# Shaping a nanobody against an archaeal DUF3227 protein

The target is a DUF3227 domain-containing protein from a Candidatus Bathyarchaeota archaeon. Its site is a largely helical surface with two short loops, where hydrophobic side chains lie beside exposed backbone groups.

Target sequence: MNFIPVKEEEKAVILDKLRETFREVIASSMGSSVCEVVDFYFRMNLGKEPYEALWDNPPAFFDILQRVFGSGTEIFVRLLVDGINRKYGLRYDAEVFMKLMGDKNEESKTRFREILRRIFGSRNLEVK

Starting nanobody (VHH) sequence: EVQLVESGGGLVQAGGSLRLSCVASGIGANLYLMAWYRQPPGNERDWVATIMRLGNAYADSVKGRFTVSRDNAKNTLYLQMNSLEPEDTATYYCWDIGNRIWGQGTLVTVSS

Predicted structure:
């Protein structure tokens, strides 16, 4: 159960950074037009952009990835985590991301959101 | 160990068609996240197309002329190239995105 709400301004910043990172990883790893195909399937199935779906419902995000990439889904998640690690100087394990995305409980969702907040939020919301 | 072997390249007149094949073998080969690249003479490798389980993506320069497909029973990725132009002259490579493995390439020469 998550009792600490994320401010709307912080969420907006996190989503913008996540969108940027997501698009950069796809373009550098798979070809620039792949973003449009992925966006289409997320919009068609969830009515959301991929990065919004990841924030709102990680298991649903993962399910759409499995439809689009099939057995290539683990590869895609690994590429995304590698891109995050490279861009932000971090050392997250892709299997942690996949486990948290696959778990259908509020504790895993809360922990995953805290990870995203740590990656994307603290760099923009901290008073220097 | 994953191996990729391209074939089907050759000399063709402008306006013509060719079909390239990429046969994948070995443990860990994954036909659901593969790409075609090409390297024009004296230039860098350029992205051409990516195939996914659902949907395909193409570079703007080849949209409407090139089509990717796969035959899972044969572990083979295809690139159908129509309406070929002299600027399509290149060595074409298939690329396993996850394993980061290139094939040996197949040369396509389009004459005017």

Numbering runs sequentially along each chain, without an antibody scheme. The target's loops hold Met30 and Gly31, and Gly70 and Ser71, while its helices supply Val34, Val37, Tyr41, Val68, Phe69 and Ile75. In the starting binder, CDR1 lies near the target's Ile75, CDR2 runs from its Ser33 across to its Val68, and CDR3 and the framework meet its Met30.

Every structure here is a model, and every verdict on binding is computed rather than measured. Each trial alters the parent, the best design so far, and its changes carry forward only if they improve on it.

## Trial 1: Y58D, I97M, G98A

Do Y58D, I97M and G98A cost anything in binding to the target?

Result: Yes, much of the predicted binding is lost. In the parent, CDR2's Tyr58 hydrogen-bonds through its backbone to target Ser33, while in CDR3 Ile97 rests on target Met30 and Gly98 grazes target Ile75. The variant cannot be placed reliably, so the loss cannot be traced to one change.

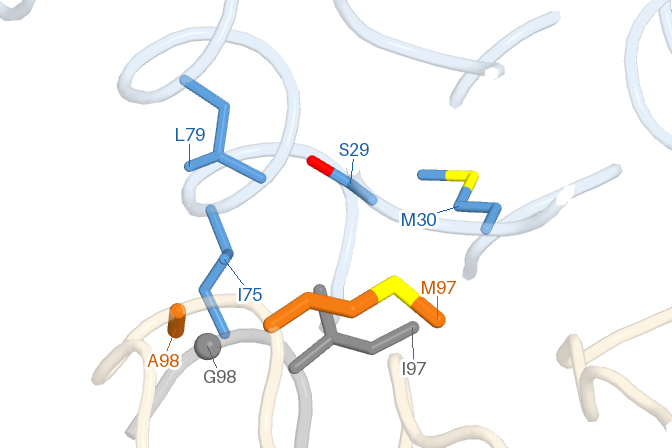
I97M and G98A near target Ser29, Met30, Ile75 and Leu79, with old side chains gray, new ones orange and target residues blue. In every panel, a dashed line is a polar contact in that particular model; the text counts only contacts that most of the models share.

## Trial 2: L33I

Does L33I strengthen or weaken the complex?

Result: It weakens the modelled complex. Leu33 in CDR1 sits against target Phe69 and Ile75. Isoleucine keeps both and adds target Met30 and Gly72, and binder Tyr32 picks up target Ser71. These added contacts do not explain the decline, though a side chain that branches next to the backbone may fit less comfortably here.

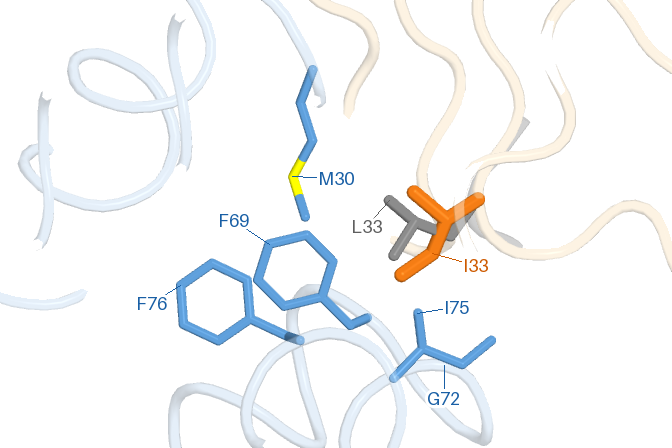
L33I among target Met30, Phe69, Gly72 and Ile75.

## Trial 3: T50Y, L54F

For binding, is the variant with T50Y and L54F an upgrade or a downgrade?

Result: A large predicted downgrade. In CDR2, Thr50 hydrogen-bonds to the backbone of target Met30 and touches target Val34, while Leu54 leans on target Tyr41 and Arg67. No dependable pose emerges with the two aromatic rings. Tyrosine may be too long to reproduce threonine's bond, but its effect is not isolated.

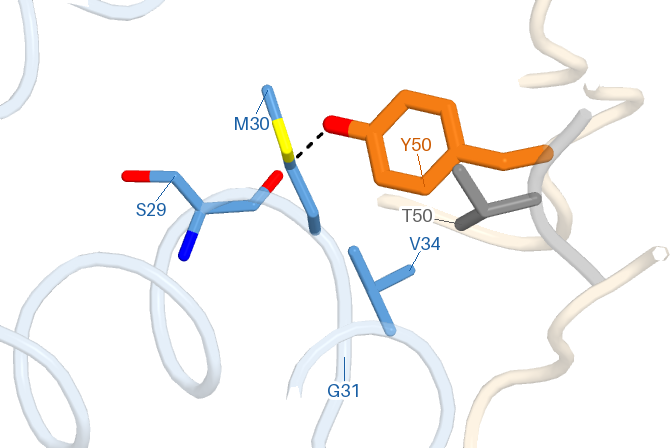
T50Y beside target Ser29, Met30, Gly31 and Val34.

## Trial 4: N30F, R100P

Is there a binding cost to N30F and R100P?

Result: Yes, a heavy one is predicted. Asn30 in CDR1 hydrogen-bonds to target Ser71, which a phenylalanine side chain cannot do. Arg100 in CDR3 lies near the target's similarly charged Arg86; proline would remove that repulsion but also constrain the loop. The variant's placement is too uncertain to show which effect matters.

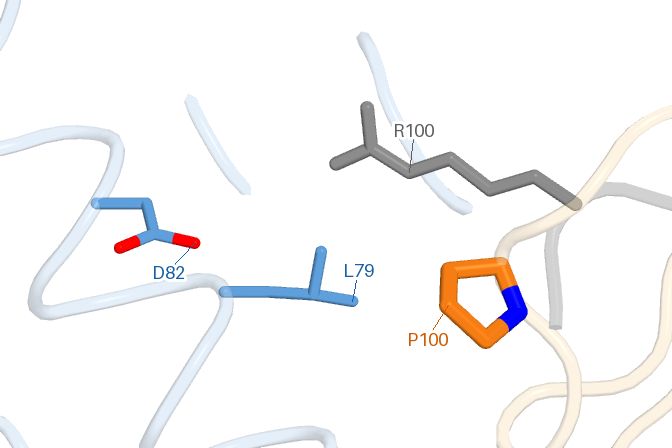
R100P with target Leu79 and Asp82.

## Trial 5: L33F, L54P, G55L

Do L33F, L54P and G55L make the complex stronger or weaker?

Result: Far weaker, by prediction, with no trustworthy pose. Binder Leu54 shares a backbone hydrogen bond with target Val68, which proline, lacking an amide hydrogen, could disrupt. The other changes add bulk where binder Leu33 meets target Phe69 and binder Gly55 skims target Val37 and Tyr41. Any of them might be responsible.

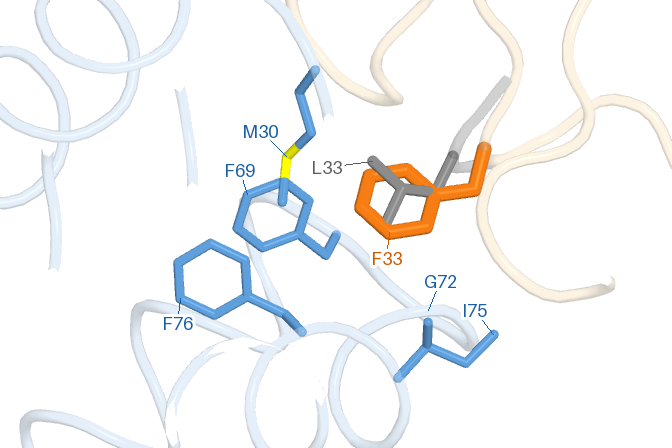
L33F next to target Met30, Phe69, Gly72 and Ile75.

## Trial 6: Y32P, R53L, L54G

Do Y32P, R53L and L54G amount to an upgrade or a downgrade?

Result: An upgrade in predicted binding, and this variant becomes the parent. In CDR1, Tyr32 only brushes the target, whereas Pro32 settles on its Ile75. In CDR2, Leu53 stays against target Gly70 but gives up arginine's contact with target Phe69 and its bond to the backbone of target Arg67.

Gly54 trades leucine's packing for a hydrogen bond from its own backbone to target Tyr41. Both CDR2 positions keep their backbone bonds to target Val68. Glycine may let the turn seat more easily, although the credit belongs to the three changes together.

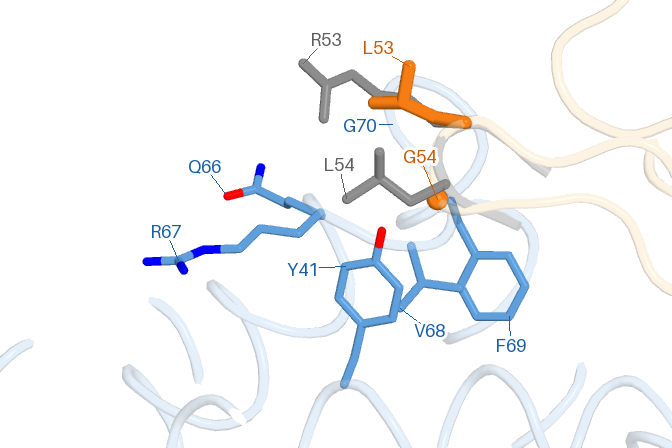
R53L and L54G along target Tyr41 and Gln66 through Gly70.

## Trial 7: N56M

Does N56M sacrifice any binding?

Result: No, it gains predicted binding, and Met56 joins the parent. This CDR2 position makes only glancing contact with target Val37 before and after, so the contacts leave the gain unexplained. A less polar side chain may simply suit the edge of a hydrophobic patch.

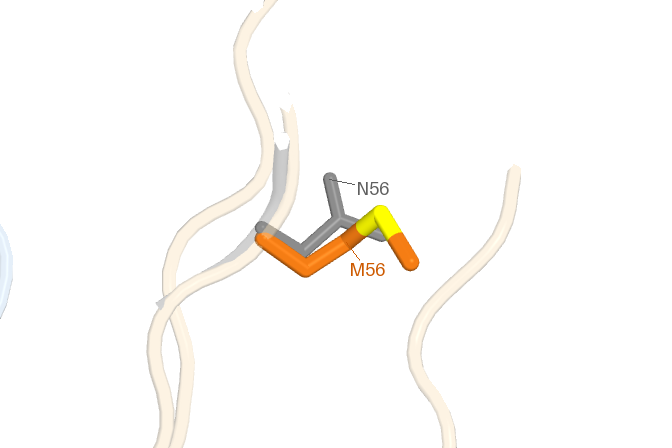
N56M, with no target residue close enough to be drawn.

## Trial 8: M52F, L53G, R100K

Do M52F, L53G and R100K strengthen or weaken the complex?

Result: They weaken it greatly in the model. Binder Phe52 touches the same target residues as methionine: Val34, Val37, Val68 and Phe69. Binder Gly53 loses the packing on target Gly70, and its backbone bond shifts from target Val68 to Phe69.

In this parent Arg100 forms a salt bridge with target Asp82, whereas Lys100 sits near the positive target Arg86. Both the shifted backbone pairing and the poorer charge match could contribute.

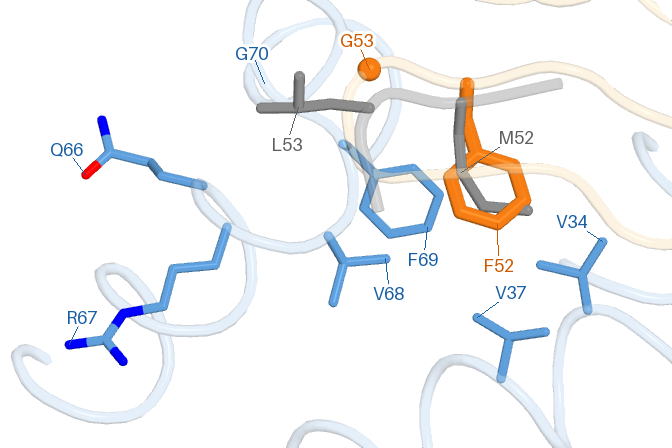
M52F and L53G facing target Val34, Val37, Val68, Phe69 and Gly70.

## Trial 9: L33F, G54S

Is L33F with G54S an upgrade or a downgrade for binding?

Result: A steep computed downgrade, without a reliable pose. The parent's Leu33 nestles among target Phe69, Gly72 and Ile75, and its Gly54 backbone bonds to target Tyr41 and Val68. Both replacements are larger, so crowding at either spot is plausible.

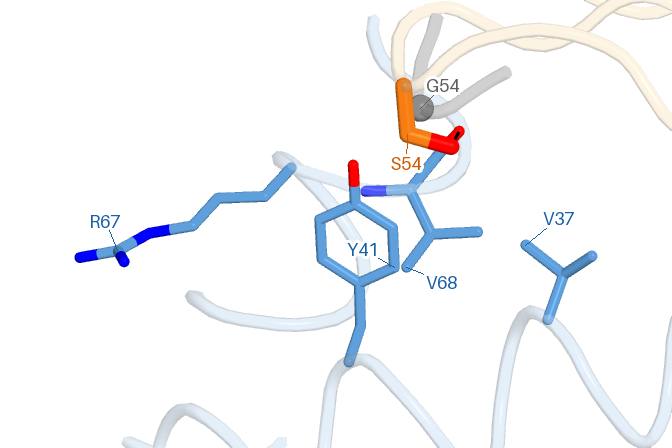
G54S near target Val37, Tyr41, Arg67 and Val68.

## Trial 10: A57I

Does A57I cost anything in binding?

Result: Yes, predicted binding falls sharply. Ala57 in CDR2 lies against target Ser33 and Val34, and this change alone leaves the binder with no convincing placement. The likely reason is that the gap against the helix admits a methyl group but not a bulky branched side chain, however hydrophobic.

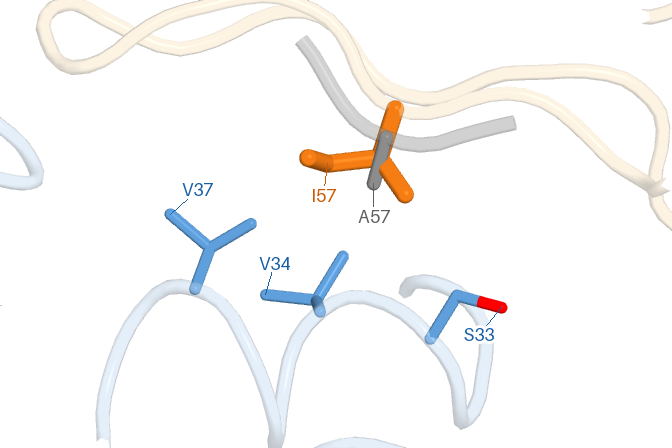
A57I against target Ser33, Val34 and Val37.

## Trial 11: L53Q, I97H

Do L53Q and I97H tighten or loosen the complex?

Result: They are predicted to loosen it. Binder Gln53 retains leucine's contacts, and His97 stays on target Met30 while adding a hydrogen bond to the backbone of target Ser29. Binder Leu33 exchanges target Gly72 for Met30. Both changes put polar groups in place of hydrocarbon, and the new bond may not repay the cost of taking them out of water.

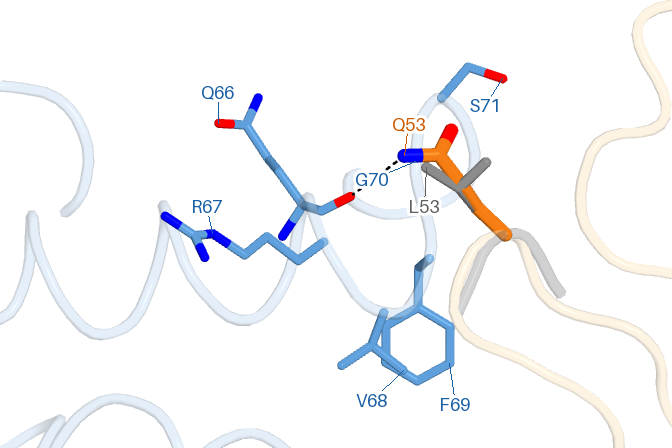
L53Q alongside target Gln66 through Ser71.

## Trial 12: P32Y, L53V

For binding, are P32Y and L53V a step up or a step down?

Result: A predicted step down. The parent's Pro32 covers target Gly72 and Ile75, while tyrosine meets target Ser71 instead, and neighbouring binder Leu33 loses target Gly72. Binder Val53 preserves leucine's contacts and adds target Phe69. The lost packing points toward CDR1, though valine cannot be ruled out.

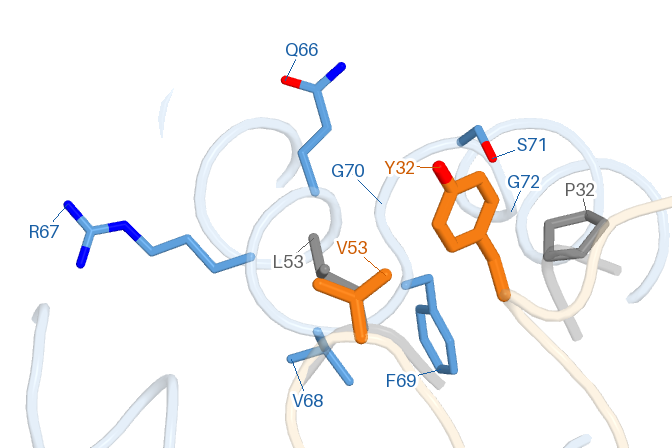
L53V and P32Y with target Gln66 through Gly72.

## Trial 13: L53R, G54F, M56N

Is any binding given up with L53R, G54F and M56N?

Result: Yes, a great deal in the prediction. Binder Arg53 adds a bond to the backbone of target Gln66 and contact with target Phe69. Binder Phe54 leans on target Tyr41 but lacks glycine's hydrogen bond to it. M56N also undoes the favorable change from trial 7, so the loss may have several sources.

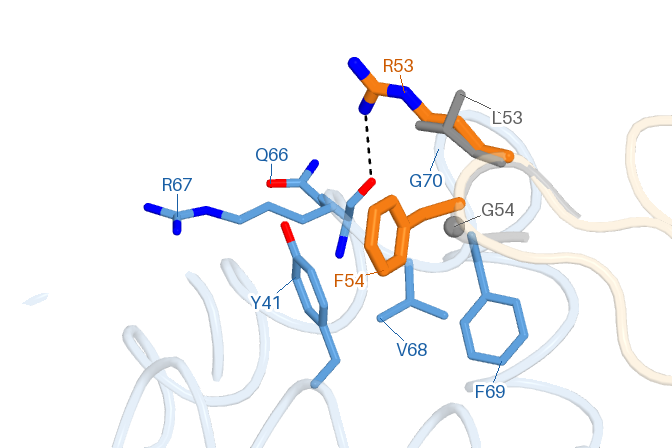
L53R and G54F beside target Tyr41 and Gln66 through Gly70.

## Trial 14: L53G, G54L

Does the swap made by L53G and G54L strengthen or weaken the complex?

Result: It weakens the computed complex. As in trial 8, binder Gly53 leaves target Gly70 and pairs with the backbone of target Phe69. Binder Leu54 only skims target Arg67 and Val68, without either of glycine's hydrogen bonds. The loop's composition is unchanged, which suggests that the glycine's position matters.

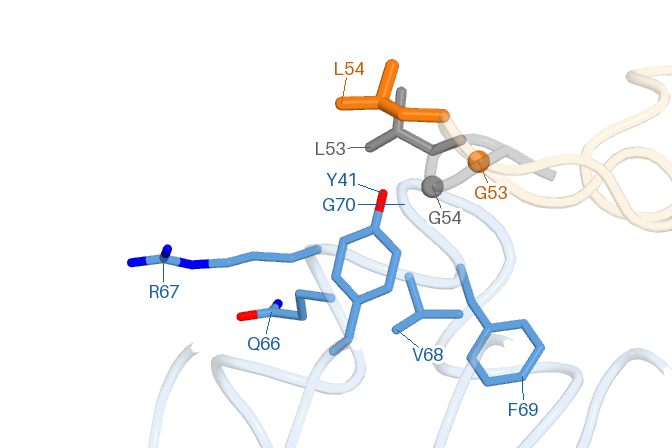
L53G and G54L near target Tyr41, Arg67, Val68, Phe69 and Gly70.

## Trial 15: P32Y, G54L, W95T

Is the variant with P32Y, G54L and W95T an upgrade or a downgrade?

Result: A downgrade in expected binding. Here binder Leu54 keeps both backbone bonds and adds packing on target Tyr41 and Arg67. However, binder Tyr32 loses proline's hold on target Gly72 and Ile75, and Leu33 shifts from target Gly72 to Met30. In CDR3, Thr95 drops tryptophan's faint contact with target Ser29. These losses may outweigh the added CDR2 packing.

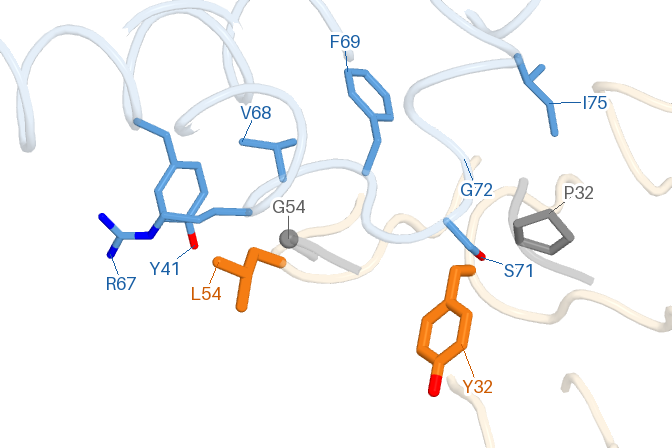
G54L and P32Y with target Tyr41, Arg67, Ser71, Gly72 and Ile75.

## Trial 16: P32Y, L53R, G54R

Do P32Y, L53R and G54R come at a price in binding?

Result: Yes, the predicted loss is large. Both arginines maintain backbone bonds to target Val68, but Arg54 loses the bond to target Tyr41 and lies against target Arg67, where added positive charge may be unwelcome. In CDR1, Tyr32 meets target Ser71 in place of Gly72 and Ile75, and Leu33 again leaves target Gly72.

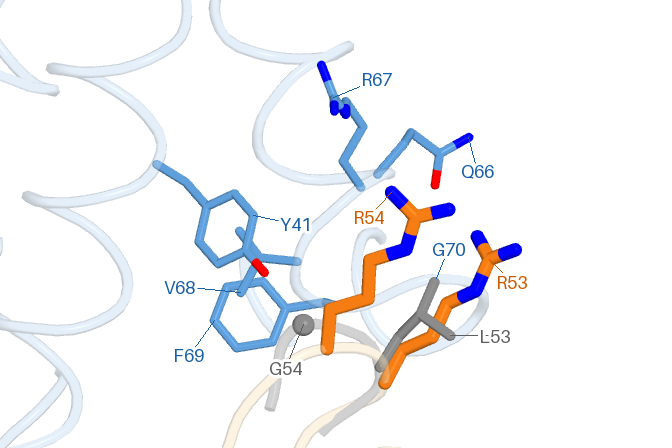
L53R and G54R facing target Tyr41 and Gln66 through Gly70.

## Trial 17: L33A, I97A

Is the complex stronger or weaker with L33A and I97A?

Result: Much weaker as modelled, and no pose is dependable. Binder Leu33 covers target Phe69, Gly72 and Ile75, and binder Ile97 covers target Met30. Alanine is probably too short to fill these hydrophobic spaces, although the trial does not separate the two positions.

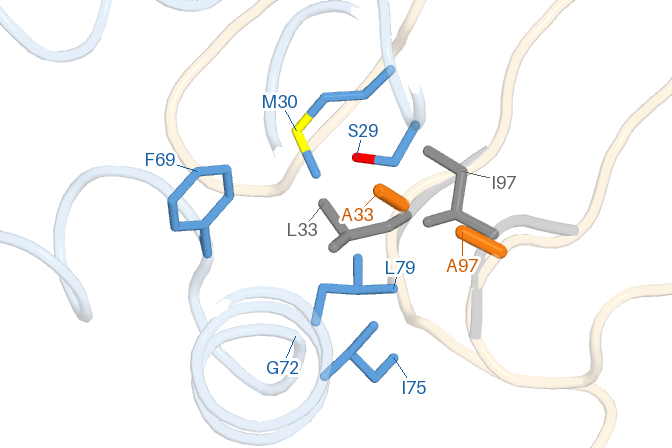
I97A and L33A, laid onto the parent's pose, near target Met30, Phe69, Gly72 and Ile75.

## Trial 18: L53V, G54R

Do L53V and G54R upgrade or downgrade binding?

Result: They downgrade predicted binding. The backbone bonds to target Tyr41 and Val68 survive, binder Val53 adds target Phe69, and binder Arg54 lies on target Arg67 and Val68. Binder Leu33 moves from target Gly72 to Met30, suggesting that changes in this turn can alter how CDR1 sits.

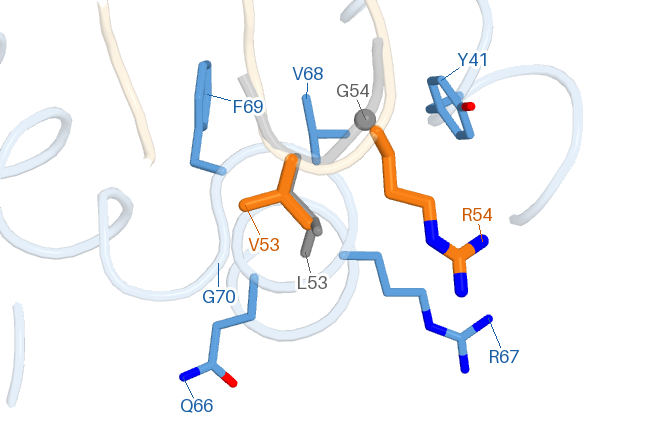
L53V and G54R next to target Tyr41, Arg67, Val68 and Phe69.

## Trial 19: L31I, M52L

Do L31I and M52L cost anything in binding?

Result: No, predicted binding improves, and both changes are kept. Position 31 in CDR1 has no consistent target contact with either side chain. In CDR2, Met52 reaches target Val34, Val37, Val68 and Phe69, while Leu52 retains only Phe69. The contacts do not account for the gain, which might come from leucine's lower flexibility or from Ile31 shaping its loop.

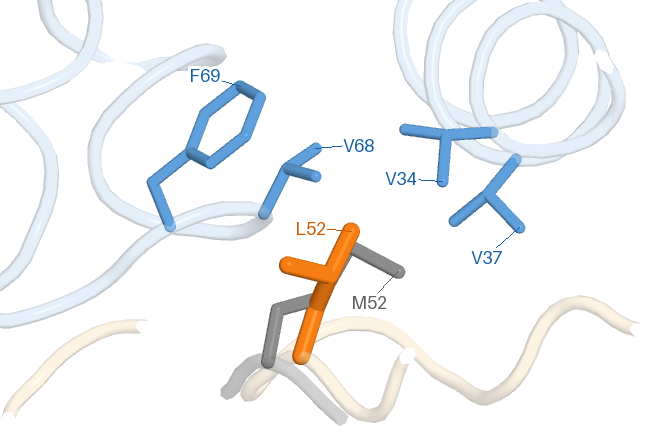
M52L among target Val34, Val37, Val68 and Phe69.

## Which design comes out best?

The trial 19 variant is best overall, carrying L31I, Y32P, M52L, R53L, L54G and N56M. Its predicted binding is far better than the starting design's, and its interface is modelled with confidence.

Final sequence: EVQLVESGGGLVQAGGSLRLSCVASGIGANIPLMAWYRQPPGNERDWVATILLGGMAYADSVKGRFTVSRDNAKNTLYLQMNSLEPEDTATYYCWDIGNRIWGQGTLVTVSS

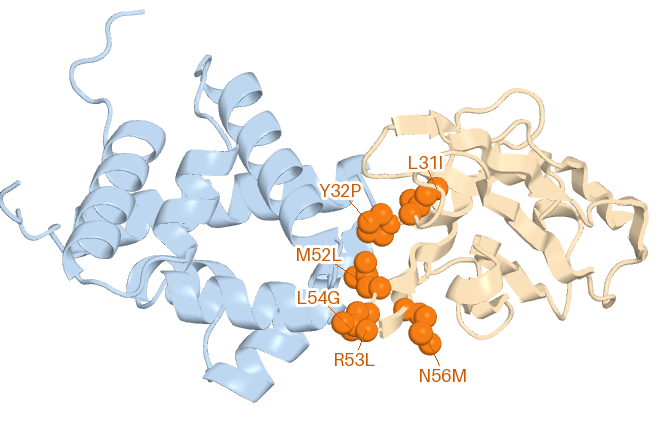
The whole final complex, with the target pale blue, the binder pale orange and side chains that differ from the start as orange spheres.

## What does this target want from a binder?

The predictions favor medium-sized hydrophobic side chains over the target's Phe69, Gly72 and Ile75, supplied by binder Pro32, Leu33 and Leu52. Shape matters, since even isoleucine at 33 does worse. Around target Met30, the best design keeps Ile97 for packing and Trp47 and Thr50 for hydrogen bonds to the backbone. Beside target Ser33, it keeps a small Ala57 and the backbone bond from Tyr58.

In CDR2, the favored turn pairs its backbone with target Val68, placing Leu53 on target Gly70 and Gly54 by target Tyr41. The preferences at binder positions 32, 52, 53 and 54 come from combined changes, whereas methionine at 56 outperforms asparagine on its own.

The predictions argue against bulk at binder position 57. With less certainty, they also disfavor aromatic rings at 33 and 50, glycine at 53, polar replacements at 53 and 97, and trimming 33 and 97 together. Extra contacts alone are a poor guide, because several variants gain them and are still predicted to bind less well.